Scientist: The target is an FMN-binding protein from Actinomycetota, possibly one domain of it: MTGSVASTRWGPVQVQLKVTGTTITSVTVLQYPNANSRDITINNRALPILINETLQAQGASIDMVSGATVTSVGYLKSLQSALDQL

The starting minibinder is: SMTKIADMFLNWLKENPKITREEADKAGDEIFKLIVKKDYEGAKKEALKVAQKFKEAGDENSKGVFEAIADEAQAEAKKAAQ

Predicted structure:
Amino acid sequence: MTGSVASTRWGPVQVQLKVTGTTITSVTVLQYPNANSRDITINNRALPILINETLQAQGASIDMVSGATVTSVGYLKSLQSALDQL
Amino acid sequence: SMTKIADMFLNWLKENPKITREEADKAGDEIFKLIVKKDYEGAKKEALKVAQKFKEAGDENSKGVFEAIADEAQAEAKKAAQ
Repeated sequence: MTGSVASTRWGPVQVQLKVTGTTITSVTVLQYPNANSRDITINNRALPILINETLQAQGASIDMVSGATVTSVGYLKSLQSALDQL
Repeated sequence: SMTKIADMFLNWLKENPKITREEADKAGDEIFKLIVKKDYEGAKKEALKVAQKFKEAGDENSKGVFEAIADEAQAEAKKAAQ
């Protein structure tokens, strides 16, 4: 299930879920802000955290990642869009 | 809905290019922590605090955006109480 693209001022965020039965088995971040080294550094730290939180929560009840609130909100929006398709 | 509040926040940043990443993170962090816990009354209160900070800074546009976010959080709180 592929979520909608969340457009942020720093770039797009888009997630894709793989689901087996009722279990989310993986999250792939198809797009994330990476136009410069600062965005790459921020999101290389934040995205693995958000992915693990999604897998642990099996849903959208995830925490924002400190220092990456905008990416976290974009991720959450795209994630919810993917979950709504299930 | 959370998606509508997320849209309001993300659009605010696109329309307000002077807001830094650090300011955006500070403005949104506690609001969205409360929203994901479904604490919509808490999210309303936090959004109003953020709106007041922008009022004190003279940024009436950002004040208005966070007041609208607070109104949407209140609408969600009323739905949750039913």

Every structure and binding outcome here is a computational prediction, not a measurement.

The first variant is L10T/K14M/I19V. In the starting design, our reference, Leu10 touches target Thr8 and Val73, Lys14 hydrogen-bonds to target Ser7 and touches Arg9, and Ile19's backbone hydrogen-bonds to that arginine. Is the variant predicted to bind more strongly?

Colleague: No, it appears to bind far more weakly. Thr10 only grazes the target, Met14 lies along target Ser7 to Arg9, and Val19 keeps the backbone bond. Lost hydrophobic packing at position 10 may contribute, though the mutations can't be separated.

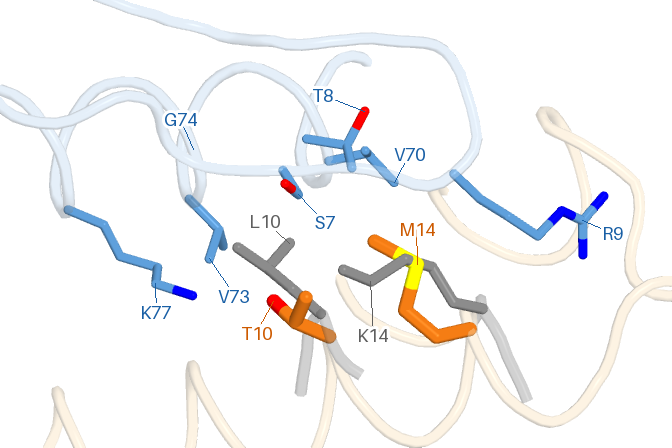
K14M and L10T near target Ser7, Thr8, Arg9 and Val73, with old side chains gray, new ones orange and target residues blue. Only one of the repeated predictions is pictured each time, with dashes for its possible hydrogen bonds; the text goes by what most predictions agree on, which may be fewer bonds.

Scientist: True or false: F9L/L13F/E22L would boost affinity. Binder Phe9 covers target Val70 and Val73, Leu13 meets target Trp10 and Val70 with a backbone bond to Arg9, and Glu22 forms a salt bridge with target Arg38.

Colleague: False; predicted affinity goes down. Leu9 reaches only Val73, Phe13 still packs but loses the backbone bond, and Leu22 gives up the salt bridge. Any of these losses could matter.

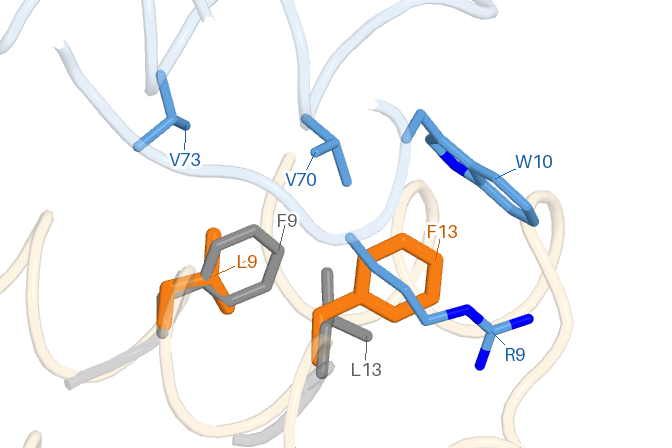
L13F and F9L beside target Arg9, Trp10, Val70 and Val73.

Scientist: Is K18E/R21Q likely to strengthen binding? Binder Lys18 only brushes target Arg9. Arg21 rests against target Trp10 and Ile42 and pairs with Asp39, close to the like-charged Arg38.

Colleague: No, it is predicted to weaken it. Glu18 remains peripheral, Gln21 keeps only Trp10, and binder Glu22 loses its salt bridge. Shorter, neutral glutamine probably can't replace arginine's reach and charge.

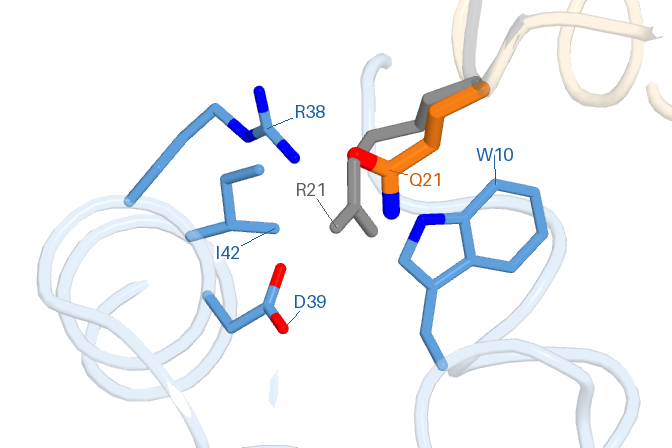
R21Q with target Trp10, Arg38, Asp39 and Ile42.

Scientist: In which direction does F9M/F32L push binding? Binder Phe9 sits on target Val70 and Val73, and Phe32 on target Met64 and Val73.

Colleague: Sharply downward, in the prediction. Leu32 keeps both partners, but Met9 makes no lasting contact, and binder Leu13 slips off Val70. This hydrophobic surface may need broad, rigid rings to cover it.

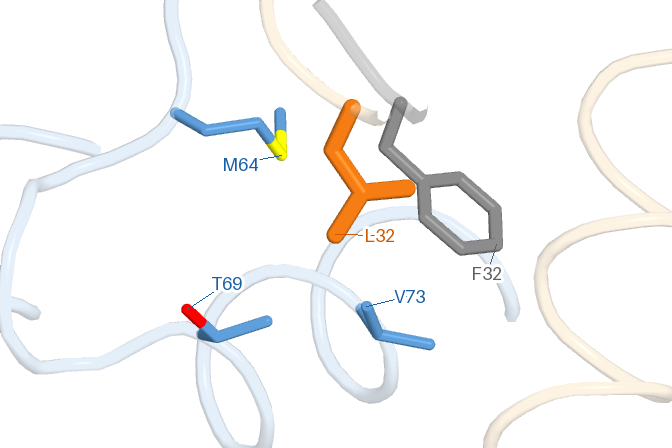
F32L near target Met64, Thr69 and Val73.

Scientist: L10N/F32N/K33P replaces Leu10 and Phe32, which share target Val73, and Lys33, which skims target Met64. Is it predicted to bind more strongly?

Colleague: No, far more weakly, and no reliable bound arrangement emerges. Polar asparagines presumably suit the hydrophobic patch poorly, and proline may disrupt the binder's second helix.

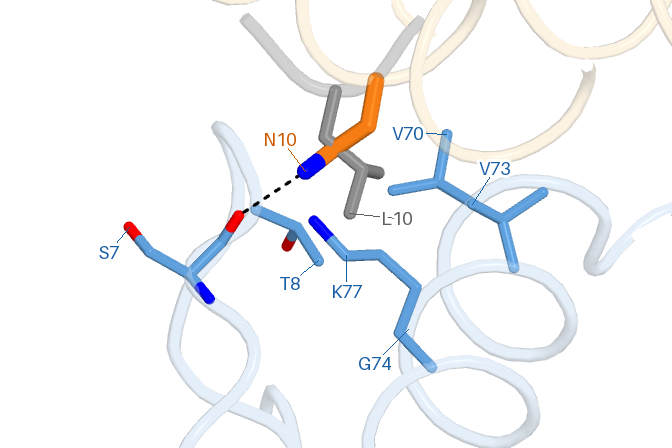
L10N with target Thr8, Val70 and Val73.

Scientist: True or false: A24N/F32H would raise affinity. Binder Ala24 touches target Trp10, while Phe32 covers target Met64 and Val73.

Colleague: False; computed affinity falls steeply. Both replacements keep those partners, but binder Phe9 and Leu13 lose target Val70, and Leu13 also loses Trp10. Added polarity may unsettle the neighboring hydrophobic packing.

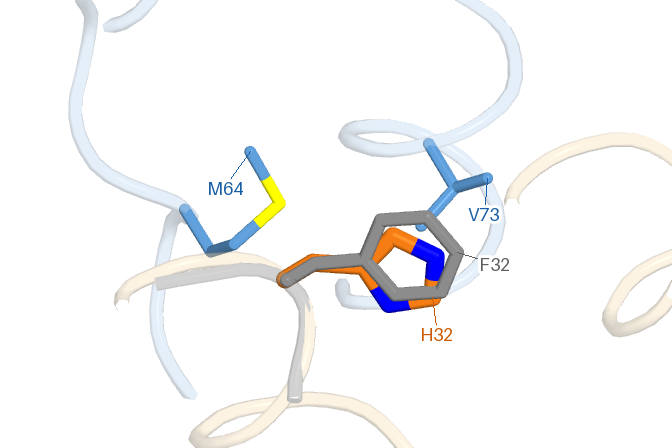
F32H beside target Met64 and Val73.

Scientist: Is L10I/F32Y likely to strengthen binding? Binder Leu10 meets target Thr8, Phe32 meets target Met64, and both touch target Val73.

Colleague: No, it is expected to weaken it greatly. The new residues retain those partners, while binder Met2 loses target Gln80 and Thr3 loses target Lys77. Isoleucine's branching or tyrosine's hydroxyl might shift how the binder sits.

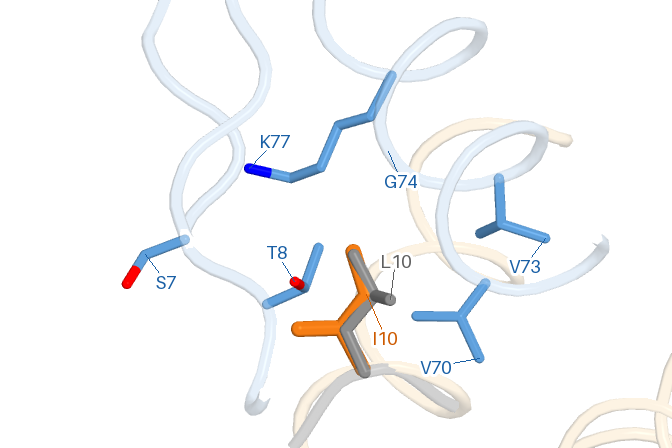
L10I among target Thr8, Val73 and Lys77.

Scientist: Which way does F9P/L10V push binding? Those binder positions together cover target Thr8, Val70 and Val73.

Colleague: Far downward, by prediction, with no dependable placement on the target. Both side chains shrink, and proline, lacking a backbone amide hydrogen, probably destabilizes the first helix.

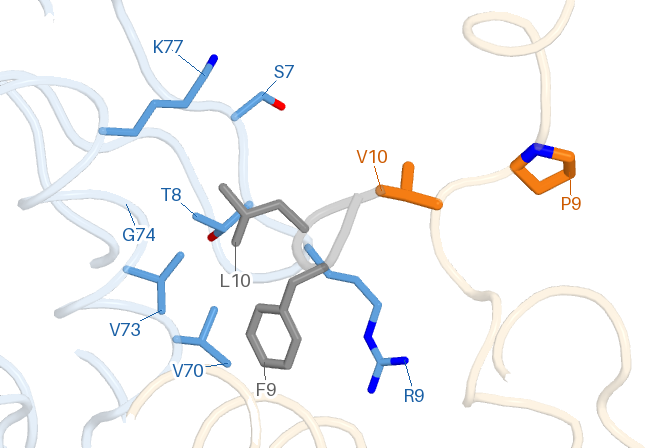
L10V and F9P, laid onto the earlier design's pose, near target Thr8, Val70 and Val73.

Scientist: A24F/D25Y changes Ala24, next to target Trp10, and Asp25, which touches target Gly67 and Thr69 and hydrogen-bonds to the backbone of Thr69 and Val70. Is stronger binding predicted?

Colleague: No, it appears much weaker. Phe24 meets Val70 instead of Trp10, and Tyr25 keeps the packing without the hydrogen bonds. A small carboxylate probably fits this stretch of backbone better than bulky rings do.

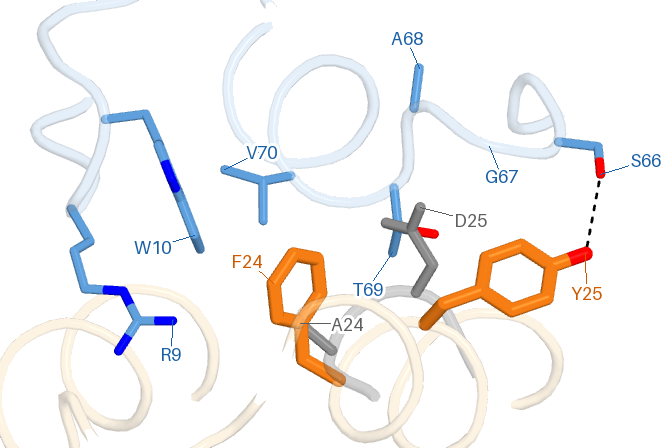
D25Y and A24F with target Trp10, Gly67, Thr69 and Val70.

Scientist: True or false: K18E/D29K would boost affinity. Binder Lys18 hardly reaches target Arg9, and Asp29 just grazes target Met64 and Thr69.

Colleague: True, predicted affinity goes up, and this variant becomes the reference. Glu18 stays marginal, while Lys29 touches and hydrogen-bonds to target Ser66. Binder Asp25 trades its bond to target Val70's backbone for bonds to Gly67 and Ala68. Lysine's length may help engage this loop, though neither mutation is tested alone.

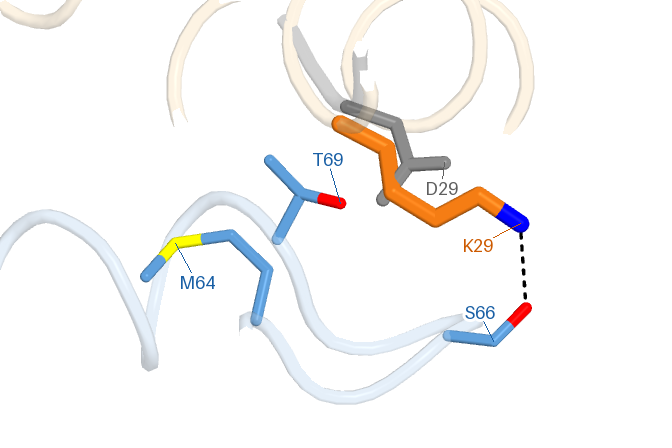
D29K near target Met64, Ser66 and Thr69.

Scientist: Is R21Y/K33E likely to strengthen binding? Binder Arg21 now touches target Trp10, Arg38 and Ile42 and pairs with Asp39; Lys33 brushes target Met64.

Colleague: No, modelled binding weakens. Tyr21 finds new target partners, including hydrogen bonds to Thr71, and Glu33 settles against Met64. These gains may not repay the lost salt bridge.

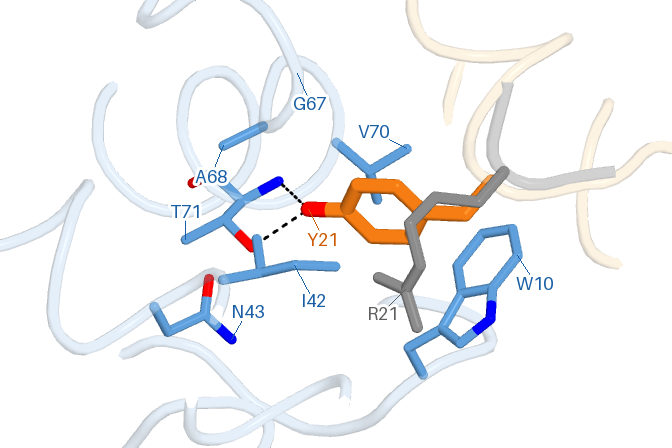
R21Y with target Trp10, Ile42, Val70 and Thr71.

Scientist: In which direction does P17E/F32Y push binding? Binder Pro17's backbone bonds to target Arg9, and Phe32 lies on target Met64 and Val73.

Colleague: Downward, as computed. Those contacts survive, although binder Met2 loses target Leu76. The contacts offer little explanation; a looser loop or a poorly accommodated hydroxyl is possible.

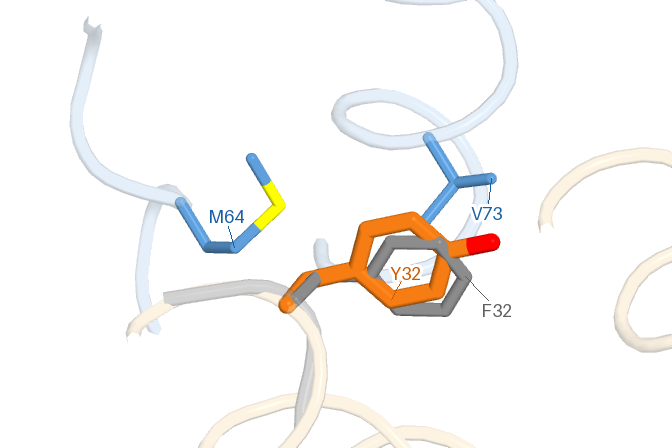
F32Y against target Met64 and Val73.

Scientist: Is L10I/A24T predicted to bind more strongly? Binder Leu10 contacts target Thr8 and Val73, while Ala24 now only skims target Trp10 and Val70.

Colleague: No, it appears to bind more weakly. Ile10 keeps its partners and Thr24 meets Val70, but binder Asp25 loses its bond to target Ala68 and its packing against Thr69. Both new side chains branch near the backbone, which may sit awkwardly in these helices.

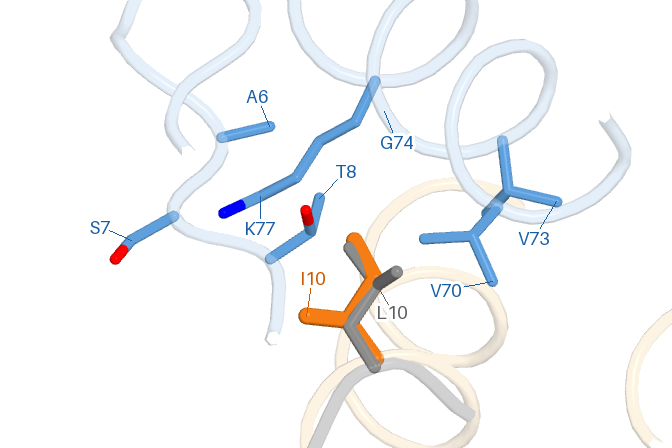
L10I near target Thr8, Val70 and Val73.

Scientist: True or false: D7K/R21Q would increase affinity. Binder Asp7 forms a salt bridge with target Lys77, and Arg21 forms one with target Asp39 while touching Trp10, Arg38 and Ile42.

Colleague: False; expected affinity drops. Lys7 still touches Lys77, now with a like charge, and Gln21 retains only Trp10. Losing the charge pairs is a plausible cause.

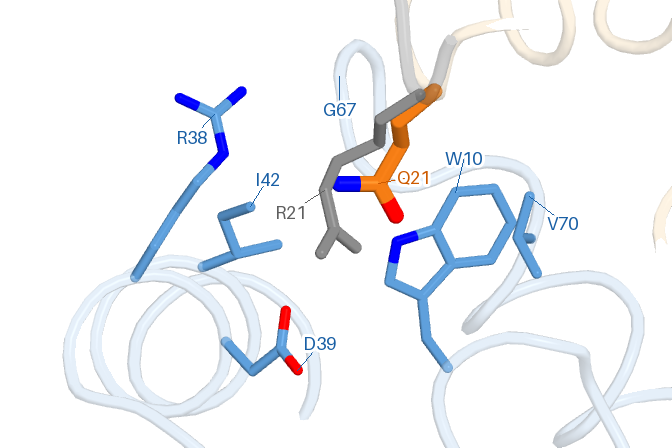
R21Q beside target Trp10, Arg38, Asp39 and Ile42.

Scientist: Is L13W/R21Y likely to strengthen binding? Both old residues touch target Trp10. Leu13 also meets target Val70 and bonds through its backbone to Arg9, while Arg21 pairs with target Asp39.

Colleague: No, a large weakening is predicted. Trp13 packs without the backbone bond, and Tyr21 swaps the salt bridge for a bond to target Gly67's backbone. The large rings may also crowd the space around Trp10.

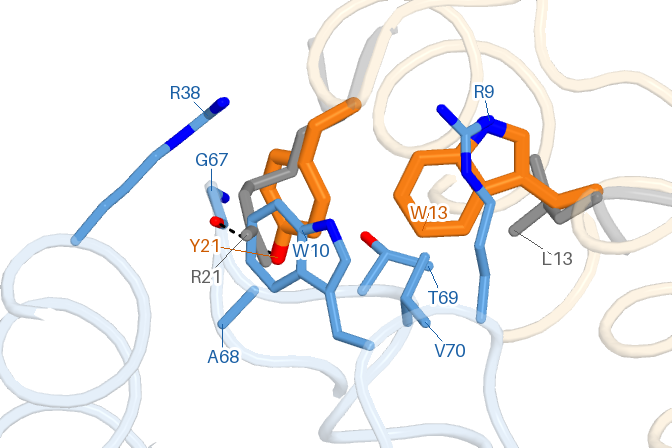
R21Y and L13W around target Arg9, Trp10, Gly67 and Val70.

Scientist: Which way does K14F/D39E push binding? Binder Lys14 runs along target Ser7, Thr8 and Arg9, hydrogen-bonding to Ser7. The binder's own Asp39 makes no consistent target contact.

Colleague: Upward, in the prediction, so both mutations join the reference. Phe14 covers the same residues without the hydrogen bonds, binder Leu13 gains packing against Arg9, and Glu39 stays off the interface. A flat ring may suit this stretch, though Glu39 could contribute indirectly.

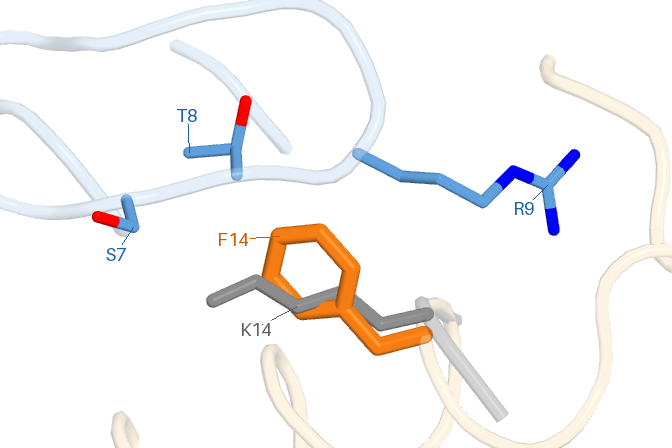
K14F along target Ser7, Thr8 and Arg9.

Scientist: I5F/E41L/A80L changes residues in the binder's first, third and fourth helices, none in lasting contact with the target. Is it predicted to bind more strongly?

Colleague: Yes, it appears to, and it becomes the reference. The new residues also stay off the target. Binder Ala6 now packs against target Lys77 in place of Asp7, which keeps its salt bridge. The contacts don't explain the gain; the hydrophobic side chains might stabilize the binder's fold.

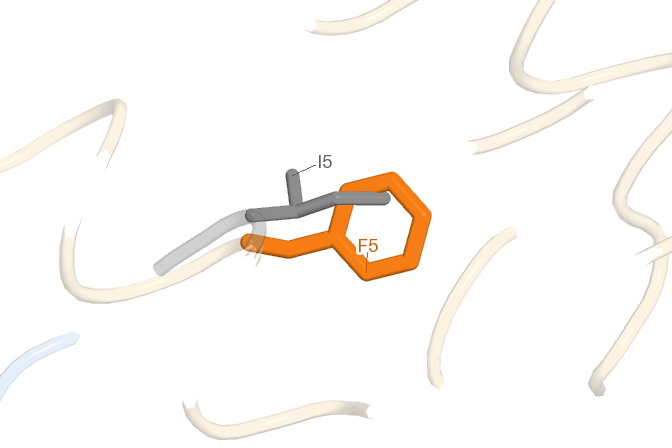
I5F, with no target residue close enough to be drawn.

Scientist: True or false: L13Y/K29P would boost affinity. Binder Leu13 nestles among target Arg9, Trp10 and Val70, and Lys29 hydrogen-bonds to target Ser66.

Colleague: False; computed affinity goes down. Tyr13 adds a hydrogen bond to Arg9, but Pro29 leaves Ser66 for target Met64 and Thr69, and binder Asp25 loses its bonds to target Gly67 and Ala68. Proline may distort the helix facing that loop.

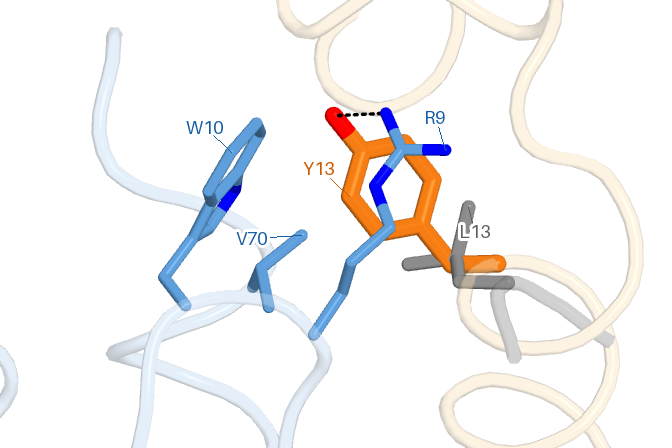
L13Y among target Arg9, Trp10 and Val70.

Scientist: Which design is best overall?

Colleague: The one carrying I5F/K14F/K18E/D29K/D39E/E41L/A80L, which is predicted to bind far better than the start, with a confidently modelled interface. Its sequence is: SMTKFADMFLNWLFENPEITREEADKAGKEIFKLIVKKEYLGAKKEALKVAQKFKEAGDENSKGVFEAIADEAQAEAKKLAQ

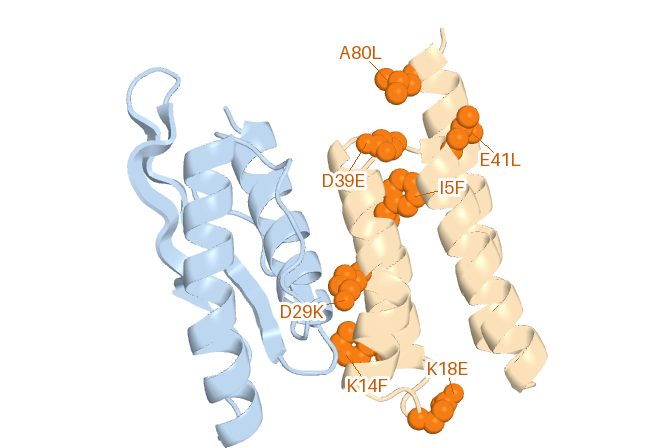
The final complex, with the target pale blue, the binder pale orange and side chains that differ from the start as orange spheres.

Scientist: What does this target want from a binder?

Colleague: The predictions favor a closely fitted hydrophobic center: binder Phe9, Leu10 and Phe32 around target Val73, extending to Val70 and Met64, with binder Leu13 against target Trp10. An aromatic ring at binder position 14 suits target Ser7 to Arg9, and the backbones of binder residues 13, 16, 17 and 19 hold that arginine.

Around this center, they favor binder Asp25 against the target backbone from Gly67 to Thr69, and a long hydrogen-bond donor, Lys29, reaching target Ser66. Binder Asp7, Arg21 and Glu22 complement the charges of target Lys77, Asp39 and Arg38, respectively. Hydrophobic residues away from the interface may help too.

Because the mutations come in groups, each preference is an inference. Still, the predictions argue against prolines in the contacting helices, smaller or more polar residues in the center, isoleucine at binder position 10, aromatic rings at 13, larger residues at 24, and giving up the charges at 21 and 25.